# Antibody Fv designs against a Streptomycetaceae acyl carrier protein

The binder covered a largely helical face of an acyl carrier protein from Streptomycetaceae, where aromatic and aliphatic side chains lay among acidic ones beside a short loop. All structures and binding effects here were computed, and only experiments could confirm them.

Target sequence: MTEQQLTAYLVEFIADILDLPPGEVGTDVPLEYLGVDSATALVLVTCLSEYLRREVRPVEVFDHPSVQELAEHLAGPVSEGAGAA

Starting heavy and light variable domains: VH: QVQLVQSGAEVKKPGSSVKVSCKTSGGTFINSPINWVRQAPGQGPEWMGRVLPVIGKTNYAQKFQGRITITADKSTSTAYMELSSLTSEDTAIYYCARETYEYYGRSLDYWGQGTLVTVSS VL: QSVLTQPPSASGTPGQRVTISCSGSSSKVDDLGINWYQHLPGTAPKLLMSSNDKRASGVPARFSGSKSGTSASLAISGLRSEDEADYYCASFDDGSRGFVFGGGTKLTVL

In silico complex, binder last:
Amino acid sequence: MTEQQLTAYLVEFIADILDLPPGEVGTDVPLEYLGVDSATALVLVTCLSEYLRREVRPVEVFDHPSVQELAEHLAGPVSEGAGAA
Amino acid sequence: QVQLVQSGAEVKKPGSSVKVSCKTSGGTFINSPINWVRQAPGQGPEWMGRVLPVIGKTNYAQKFQGRITITADKSTSTAYMELSSLTSEDTAIYYCARETYEYYGRSLDYWGQGTLVTVSS
Amino acid sequence: QSVLTQPPSASGTPGQRVTISCSGSSSKVDDLGINWYQHLPGTAPKLLMSSNDKRASGVPARFSGSKSGTSASLAISGLRSEDEADYYCASFDDGSRGFVFGGGTKLTVL
Repeated sequence: MTEQQLTAYLVEFIADILDLPPGEVGTDVPLEYLGVDSATALVLVTCLSEYLRREVRPVEVFDHPSVQELAEHLAGPVSEGAGAA
Repeated sequence: QVQLVQSGAEVKKPGSSVKVSCKTSGGTFINSPINWVRQAPGQGPEWMGRVLPVIGKTNYAQKFQGRITITADKSTSTAYMELSSLTSEDTAIYYCARETYEYYGRSLDYWGQGTLVTVSS
Repeated sequence: QSVLTQPPSASGTPGQRVTISCSGSSSKVDDLGINWYQHLPGTAPKLLMSSNDKRASGVPARFSGSKSGTSASLAISGLRSEDEADYYCASFDDGSRGFVFGGGTKLTVL
């Protein structure tokens, strides 16, 4: 998965679950400012894990709290440090 | 390969309801909205509604509000569309289609084979 | 009804280039992008193009898409008899969170 594909997925998915126009999902804005609360973040983690066919942990979202940061993280190899936290 | 398989053709009387199923295989179910589109004879396709299976969130075209119910069963990877208070104007082929976010914008990348619903007295 | 407008028919001979138009608002064409679907009678519709000009997997390169202002276009070069079908443009609508379809264009290959 490319960073660009992941960004598109995150923007559209967040727009869907929060009932926002996709253009209002700023990629450099903290997820909490978009309205992503703890419950929404857990749904996001579940869907990302299935989409990527690997475990995505909640800590990965907390450590990368914007669409841009999360997409960059998820596009890279699985981080050894993220799983340890 | 992603595949959507719909239930068989139905003949219904005016005033009754129809429920069409759409079973998906070969891809993810909970991540992809399932849309329902119908096409009446001599007309273009008409979007009816959608469901996002992970949370069961639905959106319906205003024309069908109050008559349509779309659901998703995650355990069987099956979406359902129920349309009530049928009239002859509801005679059409009903399609389910998978929505994808993976291309820039949104598109319906895989479609079911269609279910003919005939409403006659 | 549809807010996307297509000519009801188009025709060409084998080997020609045919263009099918889809007129909408700038928000449909520029912001959300236009998808194109091919519908052969008796089969499921097939995605040809997304986002105006992105060809779907397995679609021959002789199919192409473009946009200009409030219009999008599907072009078919090297027209073949197998291209005889109904063609629909569609767009995602932010408000309804659903799809809006054009009325369709019946392409006849003479």

Numbering runs sequentially along each chain, and binder residues are labelled heavy or light. Each design was made from, and compared with, the best one so far, called the working design.

## 1. Heavy T28P and N31S

Heavy T28P with N31S was a large predicted gain for binding. In CDR-H1, Pro28 extended the old threonine's contact with target Glu50 to Tyr51. Heavy Ser31 gave up asparagine's hydrogen bond to the target Cys47 backbone but bonded to target Glu50, as did the backbones of heavy residues 29 to 31. The loop seemed to cradle that carboxylate, and both changes were kept.

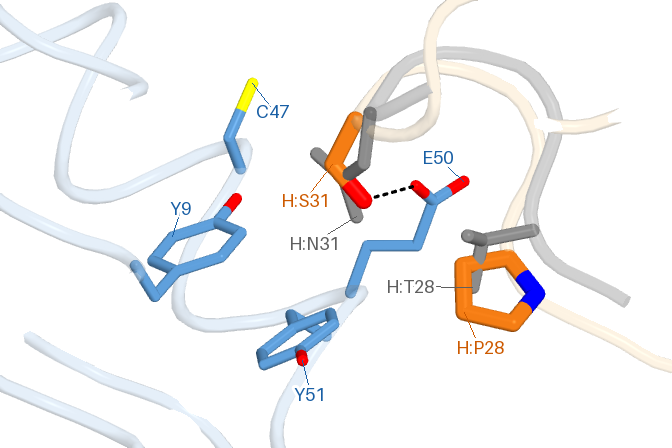
Heavy N31S and T28P near target Cys47, Glu50 and Tyr51, with old side chains gray, new ones orange and target residues blue. Only one of the repeated predictions is pictured each time, with dashes for its possible hydrogen bonds; the discussion ignores those that don't recur across predictions.

## 2. Heavy S31D and Y101N, light R97K

Incorporating heavy S31D, heavy Y101N and light R97K was predicted to reduce affinity sharply. No reliable complex emerged. Heavy Asp31 would have set a negative charge beside target Glu50, while heavy Asn101 lacked the ring that covered target Tyr9 and Phe13. Light Lys97 at least preserved the charge facing target Asp16.

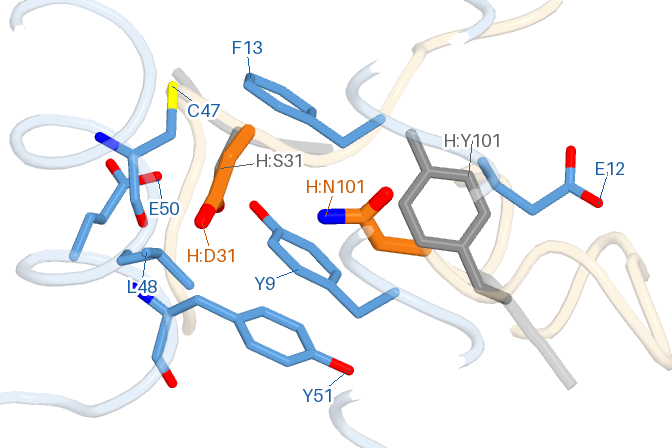
Heavy Y101N and S31D, laid onto the earlier pose, near target Tyr9, Phe13 and Glu50.

## 3. Heavy V54I and Y103S

With heavy V54I and Y103S, the modelled interaction was essentially unaffected. In CDR-H2, Ile54 met target Val43 and Cys47 just as valine had. Heavy Ser103 lost tyrosine's contact with target Gln4, apparently at little cost. The working design stayed as it was.

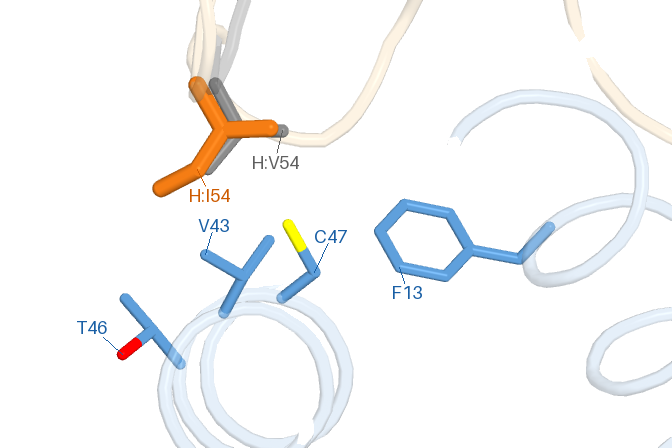
Heavy V54I near target Val43 and Cys47.

## 4. Heavy S32L and E102L

This variant carried heavy S32L and E102L, and the computed verdict was stabilizing for binding. Heavy Ser32 had made no lasting contact, whereas leucine rested against target Tyr9 and Tyr51. In CDR-H3, Glu102 had only grazed target Ala8, and its replacement lay against target Gln5. Covering aromatic rings and removing an acid near an acidic target could both have helped. Both leucines were retained.

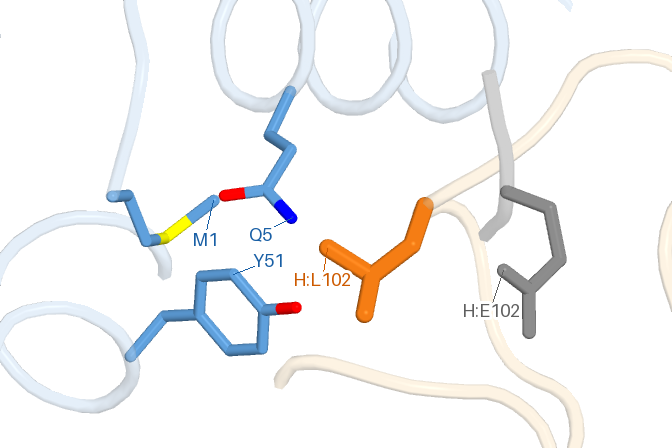
Heavy E102L near target Met1, Gln5 and Tyr51.

## 5. Heavy P28T and F29S

After heavy P28T and F29S, predicted affinity was much lower. The complex could not be modelled with confidence. Both positions had engaged target Glu50, heavy Phe29 through its backbone. Losing proline's rigidity may have loosened the loop, although the two changes could not be separated.

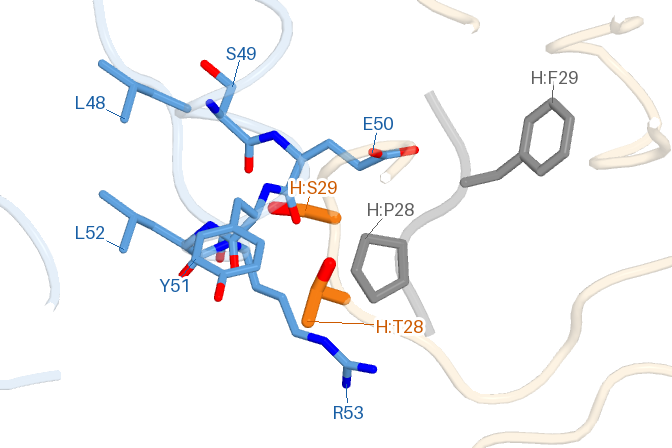
Heavy P28T and F29S, laid onto the earlier pose, near target Glu50 and Tyr51.

## 6. Heavy S31F and Y103L

Heavy S31F with Y103L amounted to a large loss for predicted binding. No dependable pose was found. Heavy Tyr103 had lacked a steady contact, so suspicion fell on heavy position 31. Phenylalanine there could not replace serine's side-chain hydrogen bond to target Glu50 and probably crowded target Cys47.

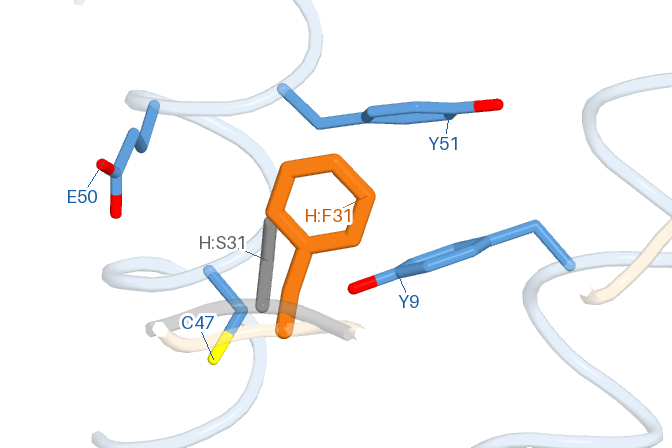
Heavy S31F near target Tyr9, Cys47, Glu50 and Tyr51.

## 7. Heavy S31R, Y103E and R106E

Introducing heavy S31R, Y103E and R106E was expected to cut affinity severely. The binder's placement became uncertain. Heavy Arg106 had formed salt bridges with target Glu12 and Asp16, which glutamate would repel. Heavy Arg31 complemented target Glu50 in charge but may have been too long for serine's niche. Heavy Glu103 added an acid where there had been no stable contact.

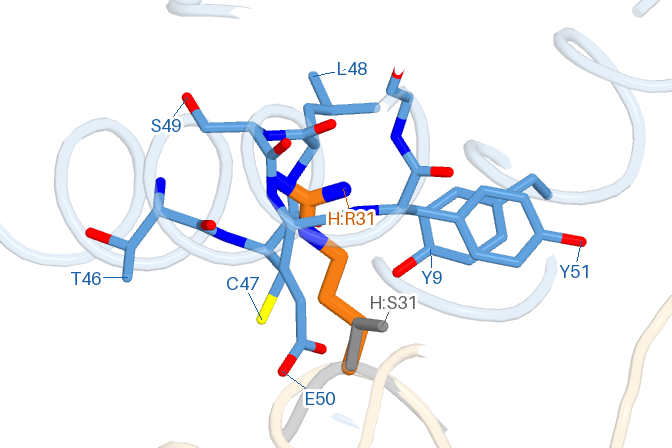
Heavy S31R, laid onto the earlier pose, near target Tyr9, Cys47 and Glu50.

## 8. Heavy F29A and Y101D

With heavy F29A and Y101D, the predicted interaction suffered. Heavy Ala29 kept the backbone hydrogen bond to target Glu50. Heavy Asp101 still touched target Tyr9 but lost tyrosine's contacts with Glu12 and Phe13 and its hydrogen bond to Asp16, making it the likelier cause. Light Arg97 also lost its bonds to the backbone of target Ala15 and Leu20.

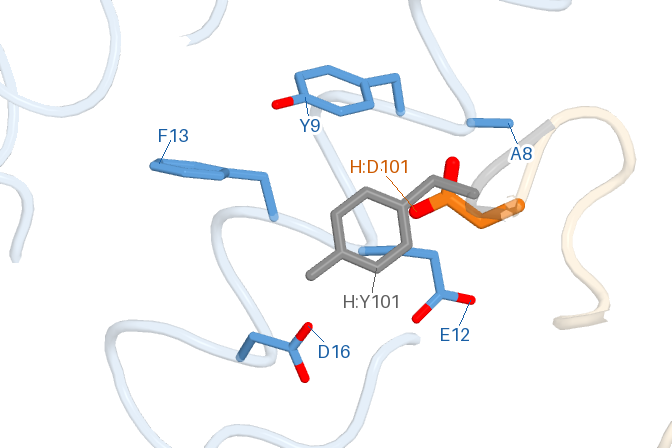
Heavy Y101D near target Tyr9, Glu12, Phe13 and Asp16.

## 9. Heavy F29S and T100E, light D93L

The changes were heavy F29S, heavy T100E and light D93L, and the computed effect was stabilizing. Heavy Ser29 added a side-chain hydrogen bond to target Glu50 while keeping the backbone one. Heavy Glu100 reached target Tyr51, which threonine had not, and hydrogen-bonded to it. Light position 93 made no lasting contact before or after. All three were carried forward, showing that heavy F29S, also in design 5, could be accommodated in this setting.

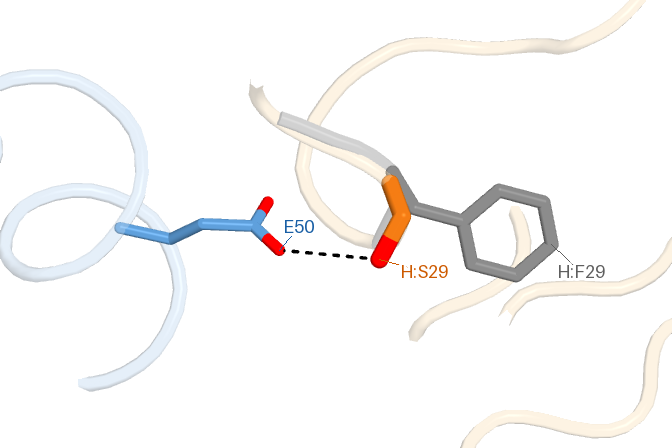
Heavy F29S near target Glu50.

## 10. Heavy R50Y, light D94L

After heavy R50Y and light D94L, modelled affinity was far lower. Heavy Arg50 had formed a salt bridge with target Asp16, which tyrosine only brushed. Light Leu94 preserved contact with target Pro22 and removed an acid near target Glu12, so the missing salt bridge was the more plausible cause.

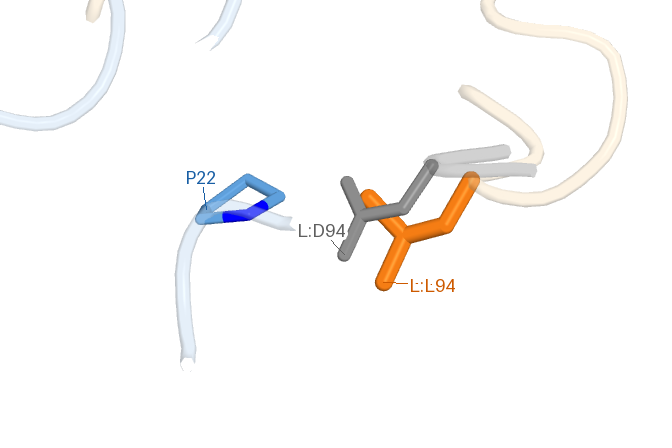
Light D94L near target Pro22.

## 11. Heavy I55F and E100D, light D94I

Heavy I55F, heavy E100D and light D94I were together a predicted loss for binding. Heavy Phe55 added target Phe13 to its neighbours Ile17 and Val43, and light Ile94 added target Pro21 to Pro22. The shorter heavy Asp100 still hydrogen-bonded to target Tyr51 but no longer lay against it. These contacts did not clearly explain the decline.

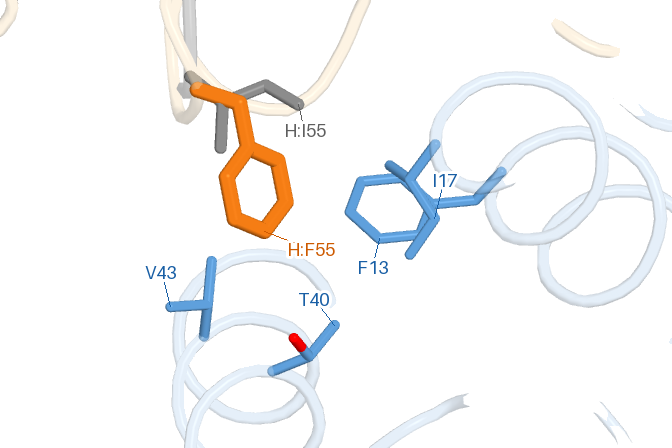
Heavy I55F near target Phe13, Ile17 and Val43.

## 12. Heavy E100N and Y103E

Incorporating heavy E100N and Y103E was predicted to reduce affinity. Heavy Asn100 lost the hydrogen bond to target Tyr51 and scarcely reached it. Heavy Glu103 bonded to target Gln4, which tyrosine had only skimmed. As in design 11, glutamate's reach at heavy position 100 may have mattered.

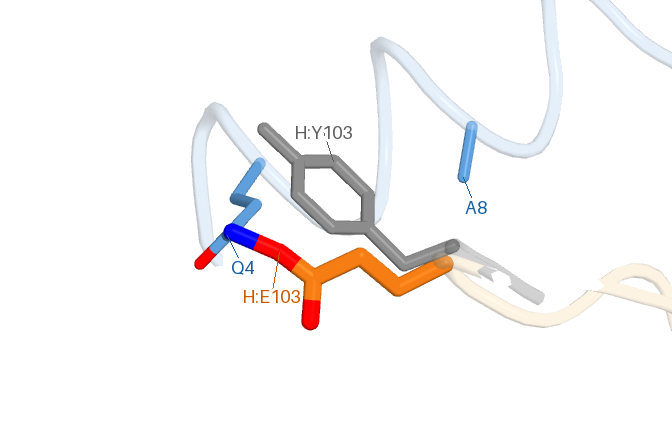
Heavy Y103E near target Gln4 and Ala8.

## 13. Heavy V54W and Y103T

With heavy V54W and Y103T, the computed interaction was about the same. Heavy Trp54 stayed on target Val43 and Cys47 and traded target Phe13 for Thr46, suggesting room for bulk without a reward. Heavy Thr103, like tyrosine, only grazed target Gln4 and Ala8. Neither change was adopted.

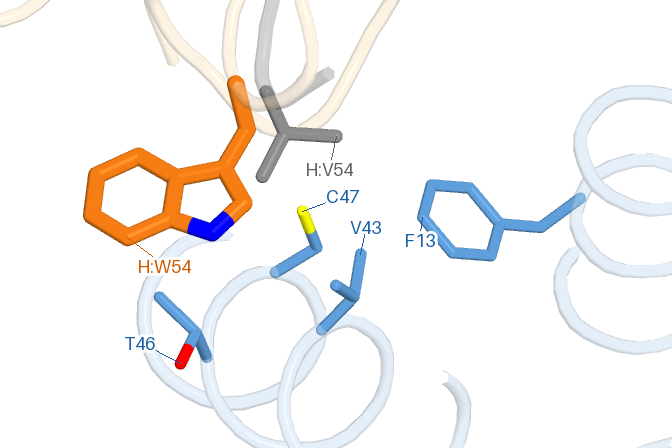
Heavy V54W near target Phe13, Val43, Thr46 and Cys47.

## 14. Heavy S31H, R50Y and V54L

This variant combined heavy S31H, R50Y and V54L, and was computed to be strongly destabilizing for binding. The binder moved, placing heavy His31 and Leu54 near target Glu24 and Leu34, and heavy Tyr50 at target Glu32. Losing both serine's bond to target Glu50 and arginine's bridge to target Asp16 probably undid the original arrangement.

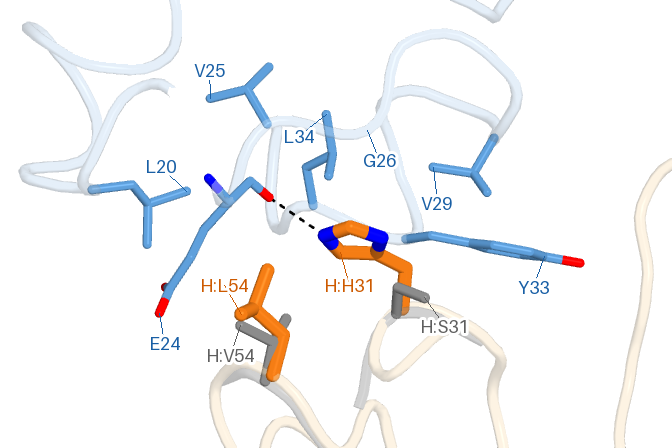
Heavy S31H and V54L near target Leu20, Glu24, Val29 and Leu34, with the old binder laid onto this design's pose.

## 15. Heavy L32F and Y101D

After heavy L32F and Y101D, expected affinity was much lower. No trustworthy complex was obtained. Aspartate again replaced the ring spanning target Tyr9, Glu12, Phe13 and Asp16. The drop exceeded that in design 8, so heavy Phe32 may also have fitted poorly against target Tyr9 and Tyr51.

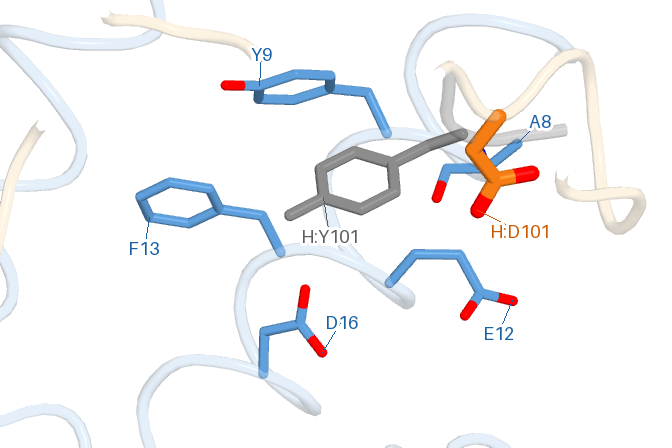
Heavy Y101D, laid onto the earlier pose, near target Tyr9, Glu12, Phe13 and Asp16.

## 16. Heavy S29N, Y103S and R106Y

Heavy S29N, Y103S and R106Y made for a large predicted loss of binding. The binder shifted, leaving heavy Asn29 without its predecessor's bonds to target Glu50 and putting heavy Tyr106 against target Pro30. Heavy Ser103 made no contact but had been tolerated in design 3. Removing arginine's bridges to target Glu12 and Asp16 was a likely cause.

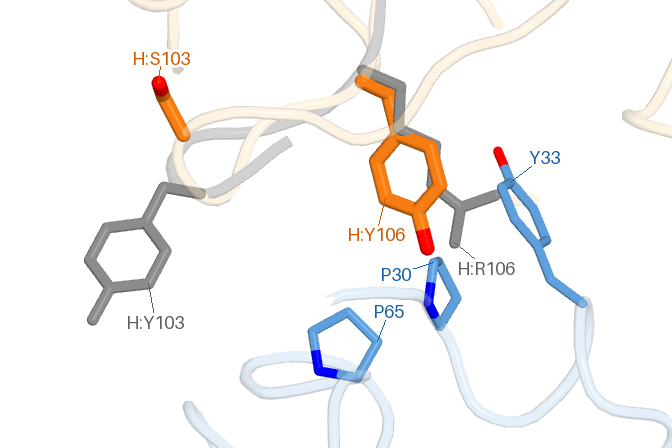
Heavy R106Y and Y103S near target Pro30, Tyr33 and Pro65, with the old binder laid onto this design's pose.

## 17. Heavy P28A, R50N and L102P

Introducing heavy P28A, R50N and L102P was predicted to lower affinity greatly. Heavy Ala28 lost target Tyr51 and hardly met Glu50, while heavy Asn50 abandoned the salt bridge to target Asp16. Heavy position 102 remained marginal, though proline may have distorted CDR-H3.

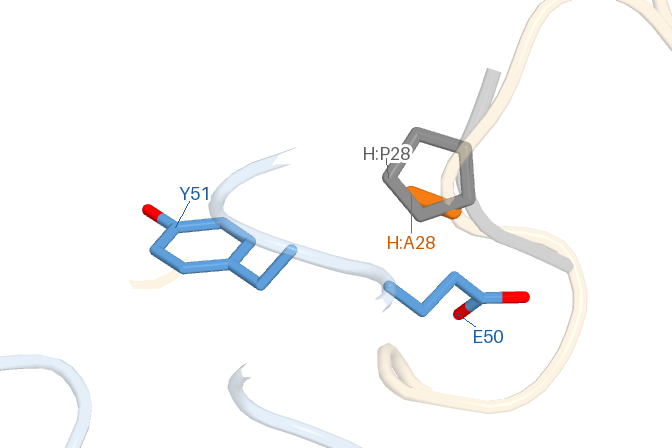
Heavy P28A near target Glu50 and Tyr51.

## The resulting design

Design 9 was the best overall, with a confidently modelled interface and far better predicted binding than the start. It carried heavy T28P, F29S, N31S, S32L, T100E and E102L, and light D93L.

Final sequences: VH: QVQLVQSGAEVKKPGSSVKVSCKTSGGPSISLPINWVRQAPGQGPEWMGRVLPVIGKTNYAQKFQGRITITADKSTSTAYMELSSLTSEDTAIYYCAREEYLYYGRSLDYWGQGTLVTVSS VL: QSVLTQPPSASGTPGQRVTISCSGSSSKVDDLGINWYQHLPGTAPKLLMSSNDKRASGVPARFSGSKSGTSASLAISGLRSEDEADYYCASFLDGSRGFVFGGGTKLTVL

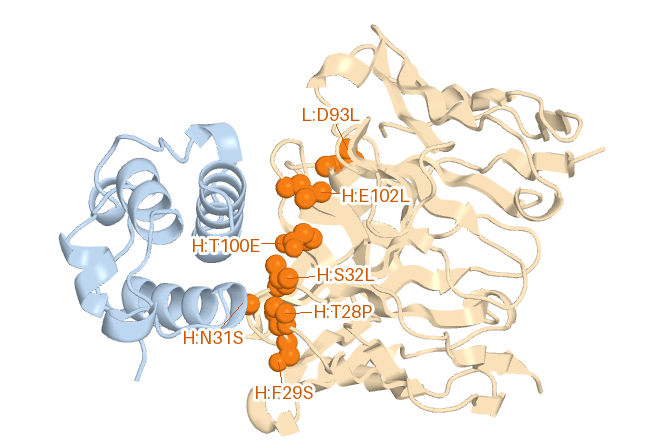
The whole final complex, with the target pale blue, the binder pale orange and side chains that differ from the start as orange spheres.

## What this target wants from a binder

The predictions favored positive charge against the target's acidic patch: heavy Arg50 at Asp16, heavy Arg106 at Glu12 and Asp16, heavy Lys57 at Asp19, and light Arg97 at Asp16 and Asp19. Target Glu50 was instead best served by the CDR-H1 backbone and small hydroxyl side chains at heavy 29 and 31, next to heavy Pro28.

Around the target's aromatic residues, they favored heavy Tyr101 over Tyr9 and Phe13, heavy Leu32 against Tyr9 and Tyr51, and heavy Glu100 reaching Tyr51. Hydrophobic side chains at heavy 54 and 55 covered target Ile17, Val43 and Cys47, with no evident benefit from extra bulk. Heavy 103 appeared dispensable.

The changes to avoid were replacing heavy Arg50, Tyr101, Arg106 or Pro28, putting a bulky or charged residue at heavy 31, and shortening heavy Glu100. Each recurred in designs with weaker predicted binding, though always alongside other changes, so its individual cost remained an inference.